The target was sulfite reductase from Desulfobacterales, possibly a single domain of the enzyme.

Target sequence: MAEATFQGKTFTIDEDGFLEDYETGKCEEWIQFVKDQEGIDELNDEHRKVLNVLQDYYEKNGIAPMVRVLSKVTKFKLKHIYELFPSGPGKGACKMAGLPKPTGCV

Starting binder sequence: KPLVEARRILTQKTITVEISAKRKVRIAEMEVWYFIEDTDEDDEEFVEYDFIVDKNGSKTFTYDPDKPIKKKDLPKVKIVVFLYGVEILNQ

Predicted starting complex, target first:
């Protein structure tokens, strides 16, 4: 368990840099912190669509959606998700959304 | 060193994924995706359900793309593997 600080806010993170507690740590500052780590200049409406789908699904189900579900709901091909989030749907998008580390990305 | 690793082998006609594990595991679902960068070609996915990889062993899966991949596109293919429900077995 570690800490990171961005724009005056402190976050508790796991050993892979994911937010430890979604409910207390989820915020715009966290999203911007991860955006900078990914090297993304500015978040657009497509980024926000992916993030909103992930957060809504997680809040309803307690787990991140499978990538197939994310692709279907957003209507974005996996290639496009990688264009939006260079580290991909798990290490990029789920992390930015404040979700815990997904168990399945190899 | 990760518990489970994926090795990827690509030809114009086949995509092969070799899943290896340091412990005996059960995997509830695997998605294997590929897409071709800098083209208009659609991505494609293949799904496997409920399989076991033995401790220090491996299991190999081979798939045929809907259309053979053009030779010039081979360097631009990305193969991505997602695993769900990975469970370590005590054997």
């Amino acid at each position: 368990m570690a800490e990171a600080t961005f724009q005056g806010k402190t976050f508790t993170i796991d050993e892979d840099g994911f937010l430890e507690d979604y409910e207390t740590g989820k915020c715009e500052e966290w999203i911007q912190f991860v955006k900078d780590q990914e090297g993304i200049d500015e978040l657009n409406d497509e980024h926000r669509k992916v993030l909103n789908v992930l957060q809504d699904y997680y809040e309803k189900n307690g787990i991140a959606p499978m990538v197939r579900v994310l692709s279907k709901v957003t209507k974005f091909k996996l290639k496009h998700i990688y264009e939006l989030f260079p580290s991909g749907p798990g290490k990029g998008a789920c992390k930015m959304a404040g979700l815990p580390k997904p168990t399945g990305c190899v | 060193k990760p518990l489970v690793e994926a090795r990827r082998i690509l030809t114009q006609k086949t995509i092969t994924v070799e899943i290896s594990a340091k412990r005996k595991v059960r995997i509830a679902e695997m998605e294997v995706w590929y897409f071709i960068e800098d083209t208009d070609e659609d991505d494609e996915e293949f799904v496997e359900y409920d399989f076991i990889v033995d401790k220090n062993g491996s299991k190999t899966f081979t798939y045929d793309p809907d259309k053979p991949i053009k030779k010039k596109d081979l360097p631009k293919v990305k193969i991505v593997v997602f695993l769900y429900g990975v469970e370590i077995l005590n054997q």

All structures and outcomes described here are model predictions, and none has been checked by experiment.

## Design 1

E5->S left predicted binding unchanged, and the starting binder remained the parent. Neither glutamate nor serine at this first-strand position kept up a contact with the target, so removing the charge probably mattered little to the interface.

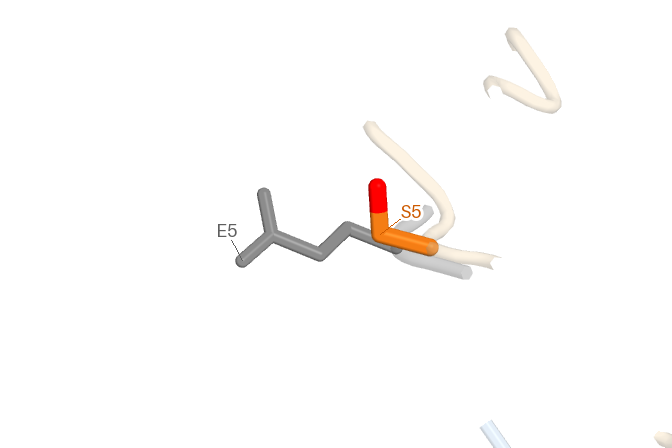
E5->S, with no target residue near enough to draw; close-ups show old side chains in gray, new ones in orange and target residues in blue. Here and below, any dashes link polar atoms that lie close in one sampled model; the text follows the consensus of the predictions, so the two can differ.

## Design 2

With F35->W + K55->R, the modelled interaction got stronger, and this design became the parent. Loop residue 35 lay against the target's L78, K79 and Y82 both before and after, and the larger indole may have covered that patch more fully. Position 55 stayed clear of the target, making tryptophan the likelier cause, though the pair was not separated.

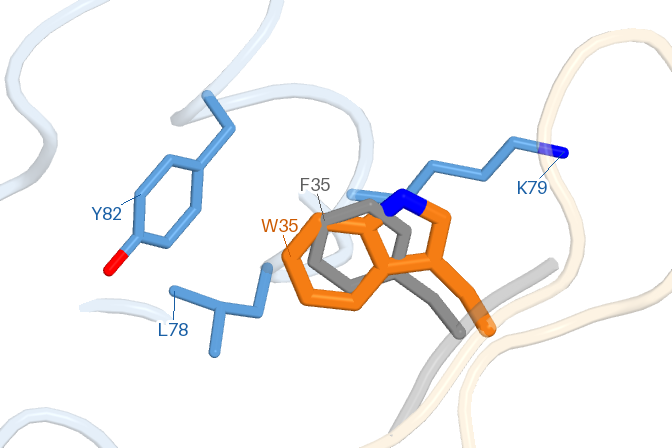
F35->W with target residues L78, K79 and Y82.

## Design 3

V80->M had a neutral predicted effect and was not kept. Methionine rested against the target's Y82, as valine had in this loop. The binder's A6 also picked up a contact with target V106, without apparent benefit.

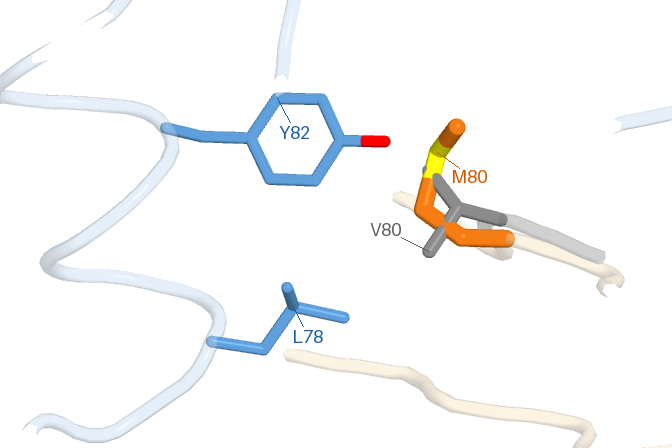
V80->M beside the target's L78 and Y82.

## Design 4

E45->L + L83->V improved predicted binding, and both were carried forward. On strand 4, leucine gave up the glutamate's salt bridge to target R68 but stayed against that residue, perhaps suiting its aliphatic stem. On strand 6, valine preserved the backbone hydrogen bond to target G104 and the contact with V106, which the binder's A6 now touched too. Valine's preference for strands may have helped, but neither substitution can be credited alone.

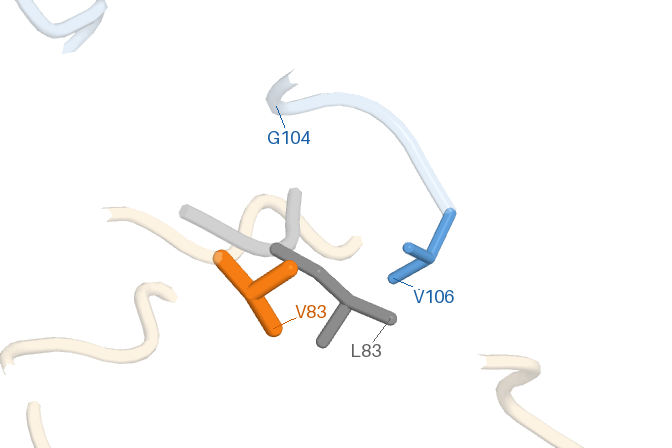
L83->V with G104 and V106 of the target.

## Design 5

The predicted effect of D43->W + Y84->F was negative, so the parent stood. Tryptophan still touched target K77 but lost the aspartate's hydrogen bonds to the backbone of L78 and K79. Phenylalanine lay against target M66 and V67, yet lacked the hydroxyl to bond with the V67 backbone. The binder's I36 and E41 also lost their backbone bonds to target K79. A new salt bridge from binder D40 to that lysine apparently could not compensate.

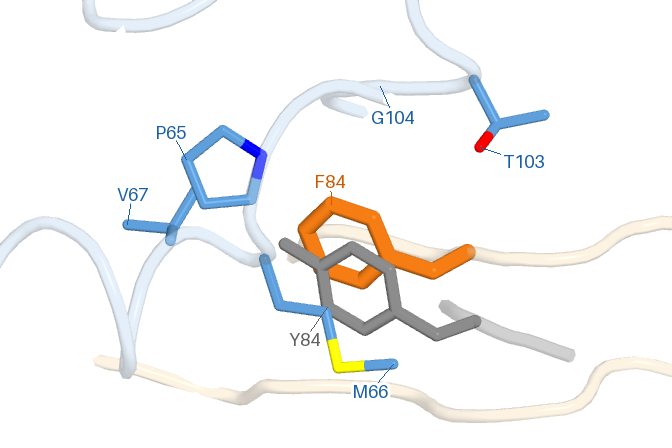
Y84->F among target residues including M66, V67 and G104.

## Design 6

E29->G weakened the modelled interaction and was dropped. On strand 3, the glutamate had leaned on target M66 and formed a salt bridge with R68; glycine did neither. Binder E41 also lost its backbone bond to target K79. Lost packing and a more flexible strand were both plausible causes.

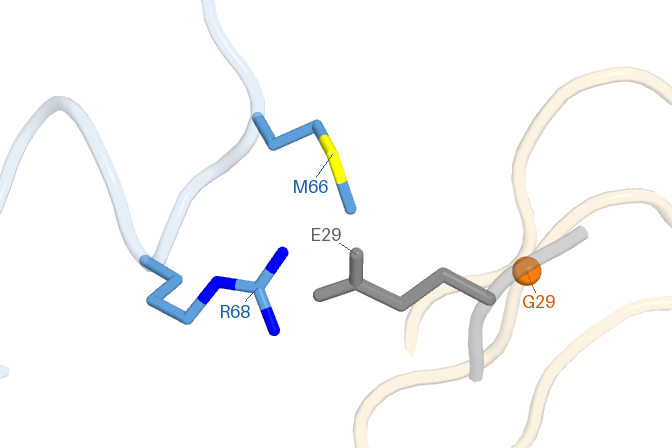
E29->G near the target's M66 and R68.

## Design 7

W33->M + F82->V sharply reduced predicted binding and was discarded. In the parent, W33 on strand 3 had covered target V67, R68 and L78, while F82 on strand 6 met target V67, P89, G104 and C105. The variant could not be placed reliably on the target, so its contacts were unknown. Removing both aromatics probably stripped out the hydrophobic center of the interface.

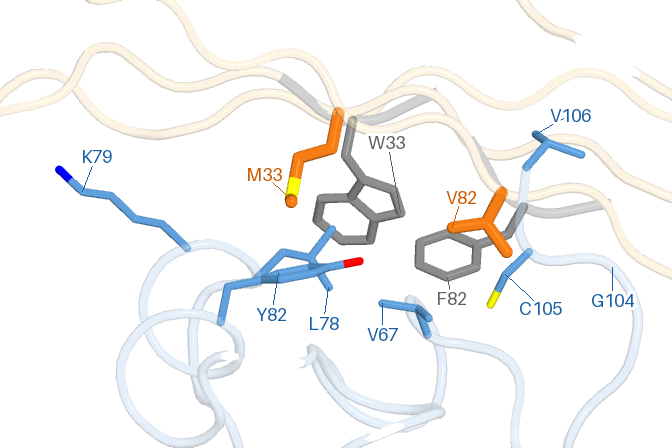
W33->M + F82->V with target residues including V67, L78, G104 and C105.

## Design 8

Predicted binding fell with R8->V + E31->D, and neither was kept. Valine on strand 1 lost the arginine's hydrogen bond to the backbone of target V106. On strand 3, aspartate retained the salt bridge to target R68 but not the glutamate's packing or its bond to the R68 backbone. This suggested that reach mattered alongside charge, although either substitution could have been responsible.

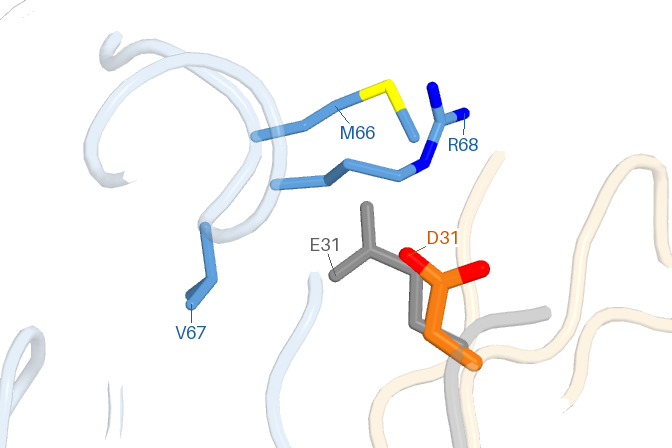
E31->D with the target's M66, V67 and R68.

## Design 9

V47->I + V81->A made no appreciable difference to predicted binding, and the parent stayed. Position 47 only grazed target R68 with either side chain. Alanine at 81 lost the side-chain contact with target V106 but kept the backbone hydrogen bond, which may have been this strand position's main contribution. Small gains and losses elsewhere appeared to cancel.

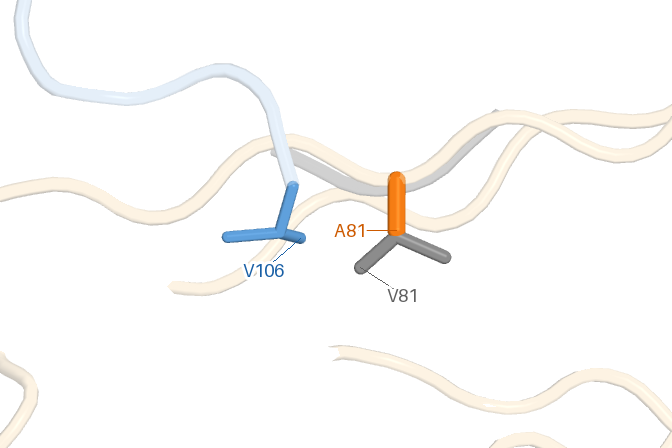
V81->A next to target V106.

## Design 10

R8->M + V80->I gave a weaker modelled interaction and was set aside. Methionine did not replace the arginine's bond to the target V106 backbone, and binder A6 lost touch with V106 as well. Isoleucine met target Y82 just as valine had, so the contacts pointed more toward position 8, without isolating it.

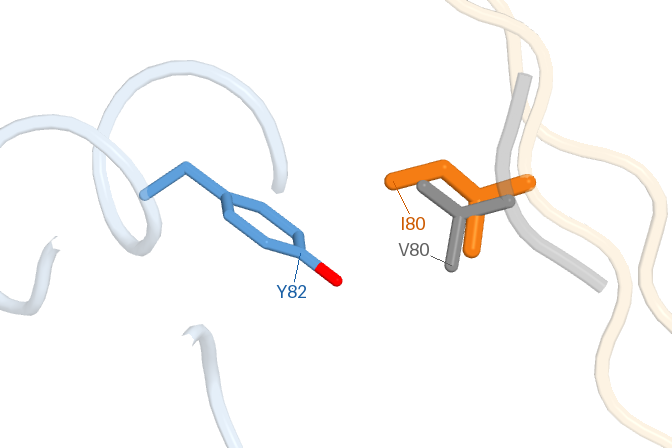
V80->I beside target Y82.

## Design 11

After W33->F, predicted binding was unchanged, and the parent kept its tryptophan. The smaller ring still covered target V67 and L78 but no longer reached R68, while binder D43 gained a contact with L78. An aromatic ring over the two aliphatic residues seemed sufficient in this background.

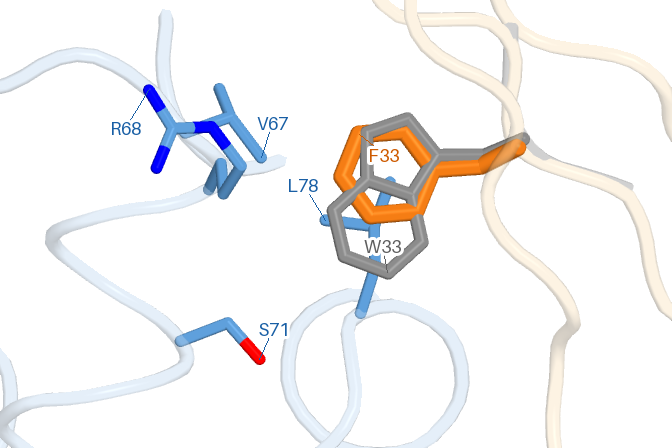
W33->F facing the target's V67, R68, S71 and L78.

## Design 12

E31->R + D43->E had a strongly negative predicted effect and went no further. Arginine placed a positive charge beside target R68, removing a salt bridge and a hydrogen bond. The binder also lost E29's salt bridge and W33's contact with R68, along with I36's backbone bond to target K79. Glutamate at 43 preserved the aspartate's hydrogen bonds, so charge repulsion at 31 was the likelier explanation.

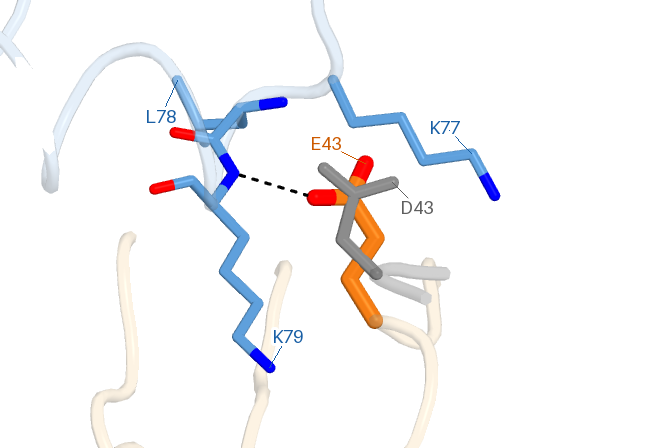
D43->E with target residues K77, L78 and K79.

## Design 13

The modelled interaction held level with E29->T + V80->R, which was not adopted. Threonine kept the contact with target M66 but gave up the salt bridge to R68. Arginine lay against target Y82 and added a hydrogen bond to it. Either the salt bridge was dispensable or the new bond offset its loss.

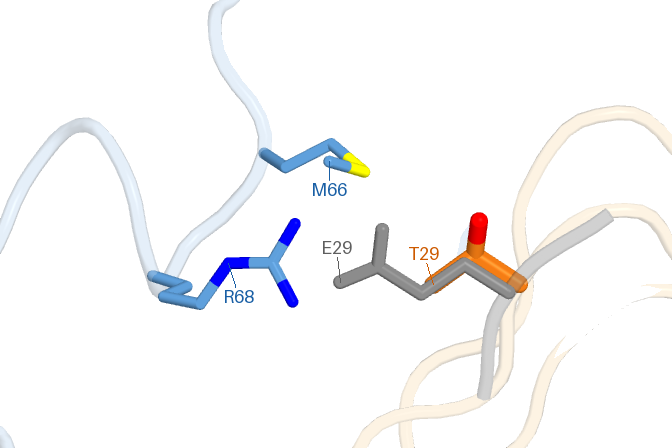
E29->T near M66 and R68 of the target.

## Design 14

K78->R + V81->Q left predicted binding about the same, and the parent was retained. At binder loop position 78, arginine only brushed target Y82, where lysine had made fuller contact. Glutamine stayed against target V106 and hydrogen-bonded to its backbone, replacing valine's backbone-to-backbone bond. Binder R8 lost its own bond to V106, so that bond was apparently not essential here.

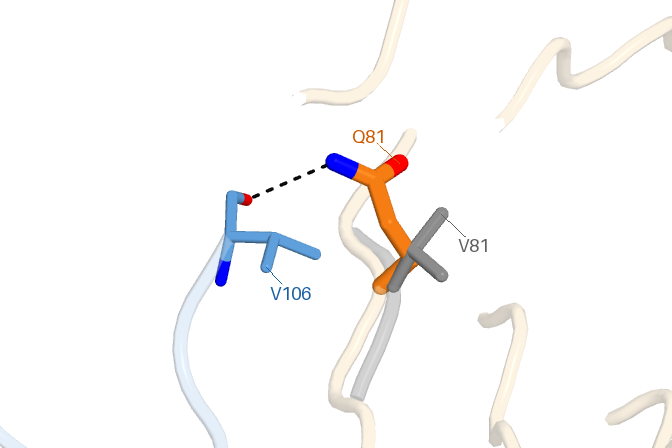
V81->Q alongside target V106.

## Design 15

A6->V + T39->W reduced predicted binding and was dropped. Although larger, valine on strand 1 lost the alanine's contact with target V106. Tryptophan kept position 39's backbone bond to target K79, but those from binder I36 and E41 disappeared. The bulky ring may have distorted the loop around that lysine, though its share of the loss was unresolved.

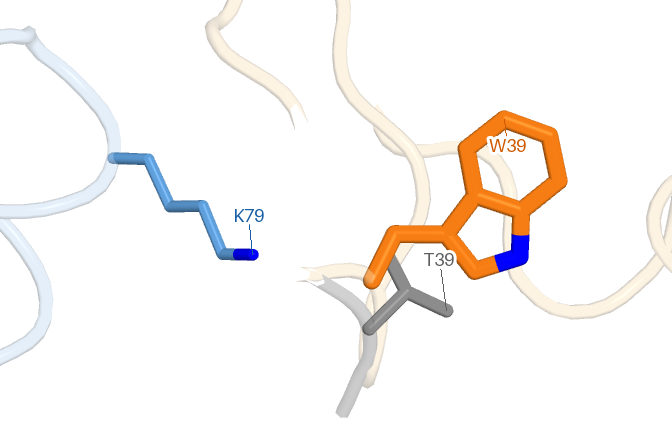
T39->W with the target's K79.

## Design 16

With W33->F + W35->F, the modelled interaction got weaker, and both tryptophans stayed in the parent. F33 again lost contact with target R68, while F35 touched target K79 and Y82 but no longer L78. Because W33->F alone had been neutral, the result supported a benefit from tryptophan at 35, at least when position 33 carried the smaller ring.

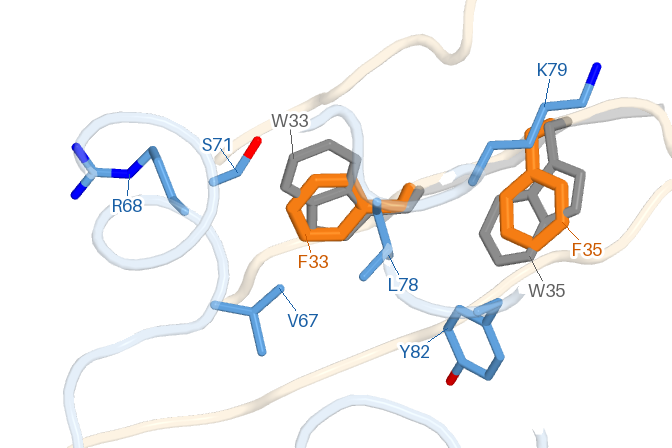
W33->F + W35->F with target residues including V67, L78, K79 and Y82.

## Design 17

The predicted effect of V80->P was positive, making this design the parent. Proline lay against target Y82 as valine had, and binder V83 gained a contact with target G104. So small a change in contacts hardly explained the gain. Proline may have stiffened the loop leading into strand 6, which methionine, isoleucine and arginine could not do in the same way.

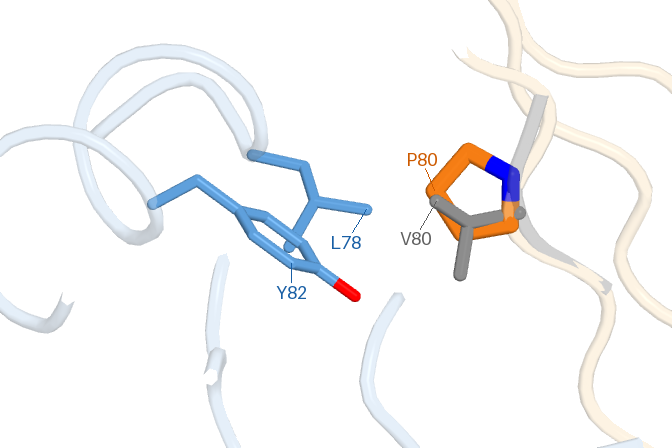
V80->P beside the target's L78 and Y82.

## Design 18

E29->V + P80->M lowered predicted binding, so the proline parent stood. Valine still touched target M66, but binder positions 29 and 31 both lost their salt bridges to R68, despite a new hydrogen bond to it from binder Y49. Methionine kept the contact with target Y82. Since methionine had only matched valine at 80 earlier, giving up proline could explain some or all of the decline.

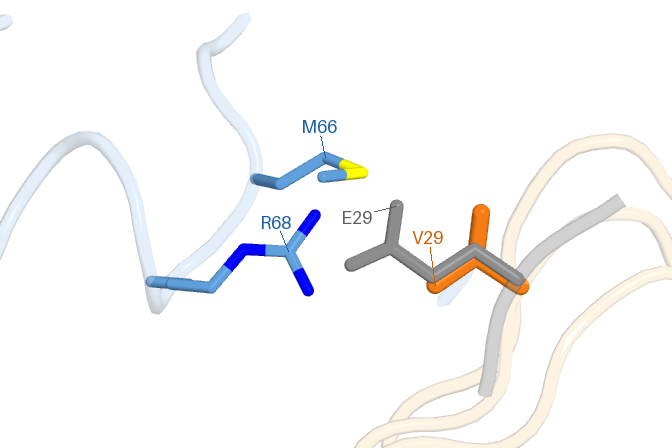
E29->V with target residues M66 and R68.

## Design 19

R8->W + D40->K weakened the modelled interaction and was not carried forward. Tryptophan lost the arginine's bond to the target V106 backbone and found no lasting contact of its own. Loop position 40 only skimmed target K79 in either form, but a lysine there may have been electrostatically unfavorable. The two effects could not be told apart.

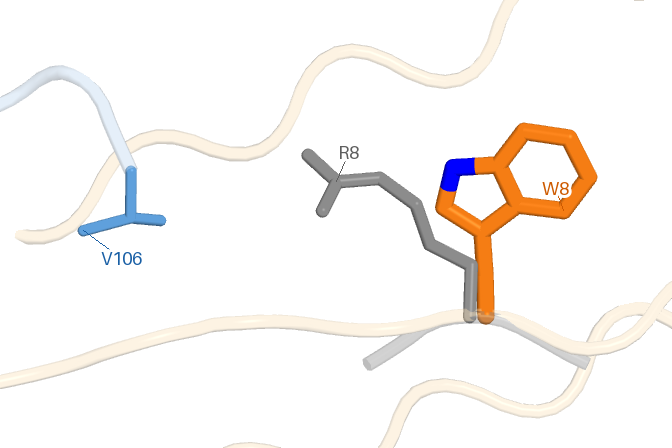
R8->W near target V106.

## What the predictions favored

Design 17 was the best overall, carrying F35->W + E45->L + K55->R + V80->P + L83->V. Its modelled interface was confident, and its predicted binding was greatly improved over the start.

Final binder sequence: KPLVEARRILTQKTITVEISAKRKVRIAEMEVWYWIEDTDEDDELFVEYDFIVDRNGSKTFTYDPDKPIKKKDLPKVKIPVFVYGVEILNQ

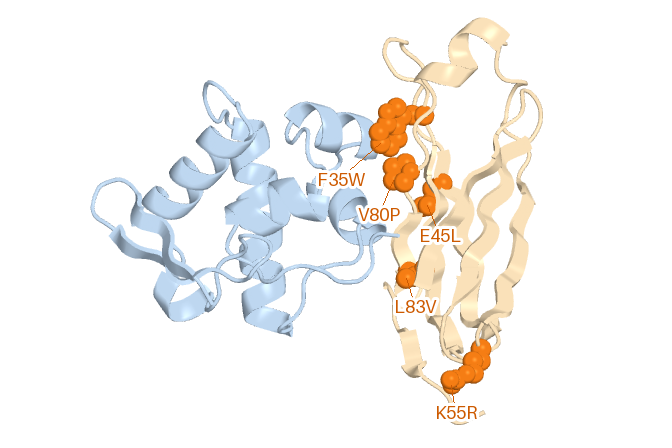
The final complex, with the target in pale blue, the binder in pale orange and side chains that differ from the start as orange spheres.

The predictions favored an aromatic center on the binder: W or F at 33 over target V67 and L78, W35 against target L78, K79 and Y82, and F82 against target V67 and P89. Proline at 80, beside target Y82, was the only substitution to improve predicted binding on its own.

Around target R68, the models preferred glutamate at binder position 31 and a side chain at 29 that reached target M66, while leucine served at 45. Target K79 was held by backbone bonds from binder I36, T39 and E41, with an acidic residue at 43 bonding to the target backbone. Every design that lost the I36 or E41 bond had reduced predicted binding.

At the target's C-terminal end, binder V81 and V83 paired with V106 and G104 through the backbone, and position 81 tolerated varied side chains. Binder Y84 and R8 supplied hydrogen bonds to the target backbone at V67 and V106. All three hydrophobic replacements of R8 accompanied weaker modelled interactions, though none was tried alone.

The predictions argued against glycine at 29 and against removing the aromatics at 33 and 82 together. On the less direct evidence of paired substitutions, they also disfavored a positive charge at 31 and bulky rings at 39 or 43.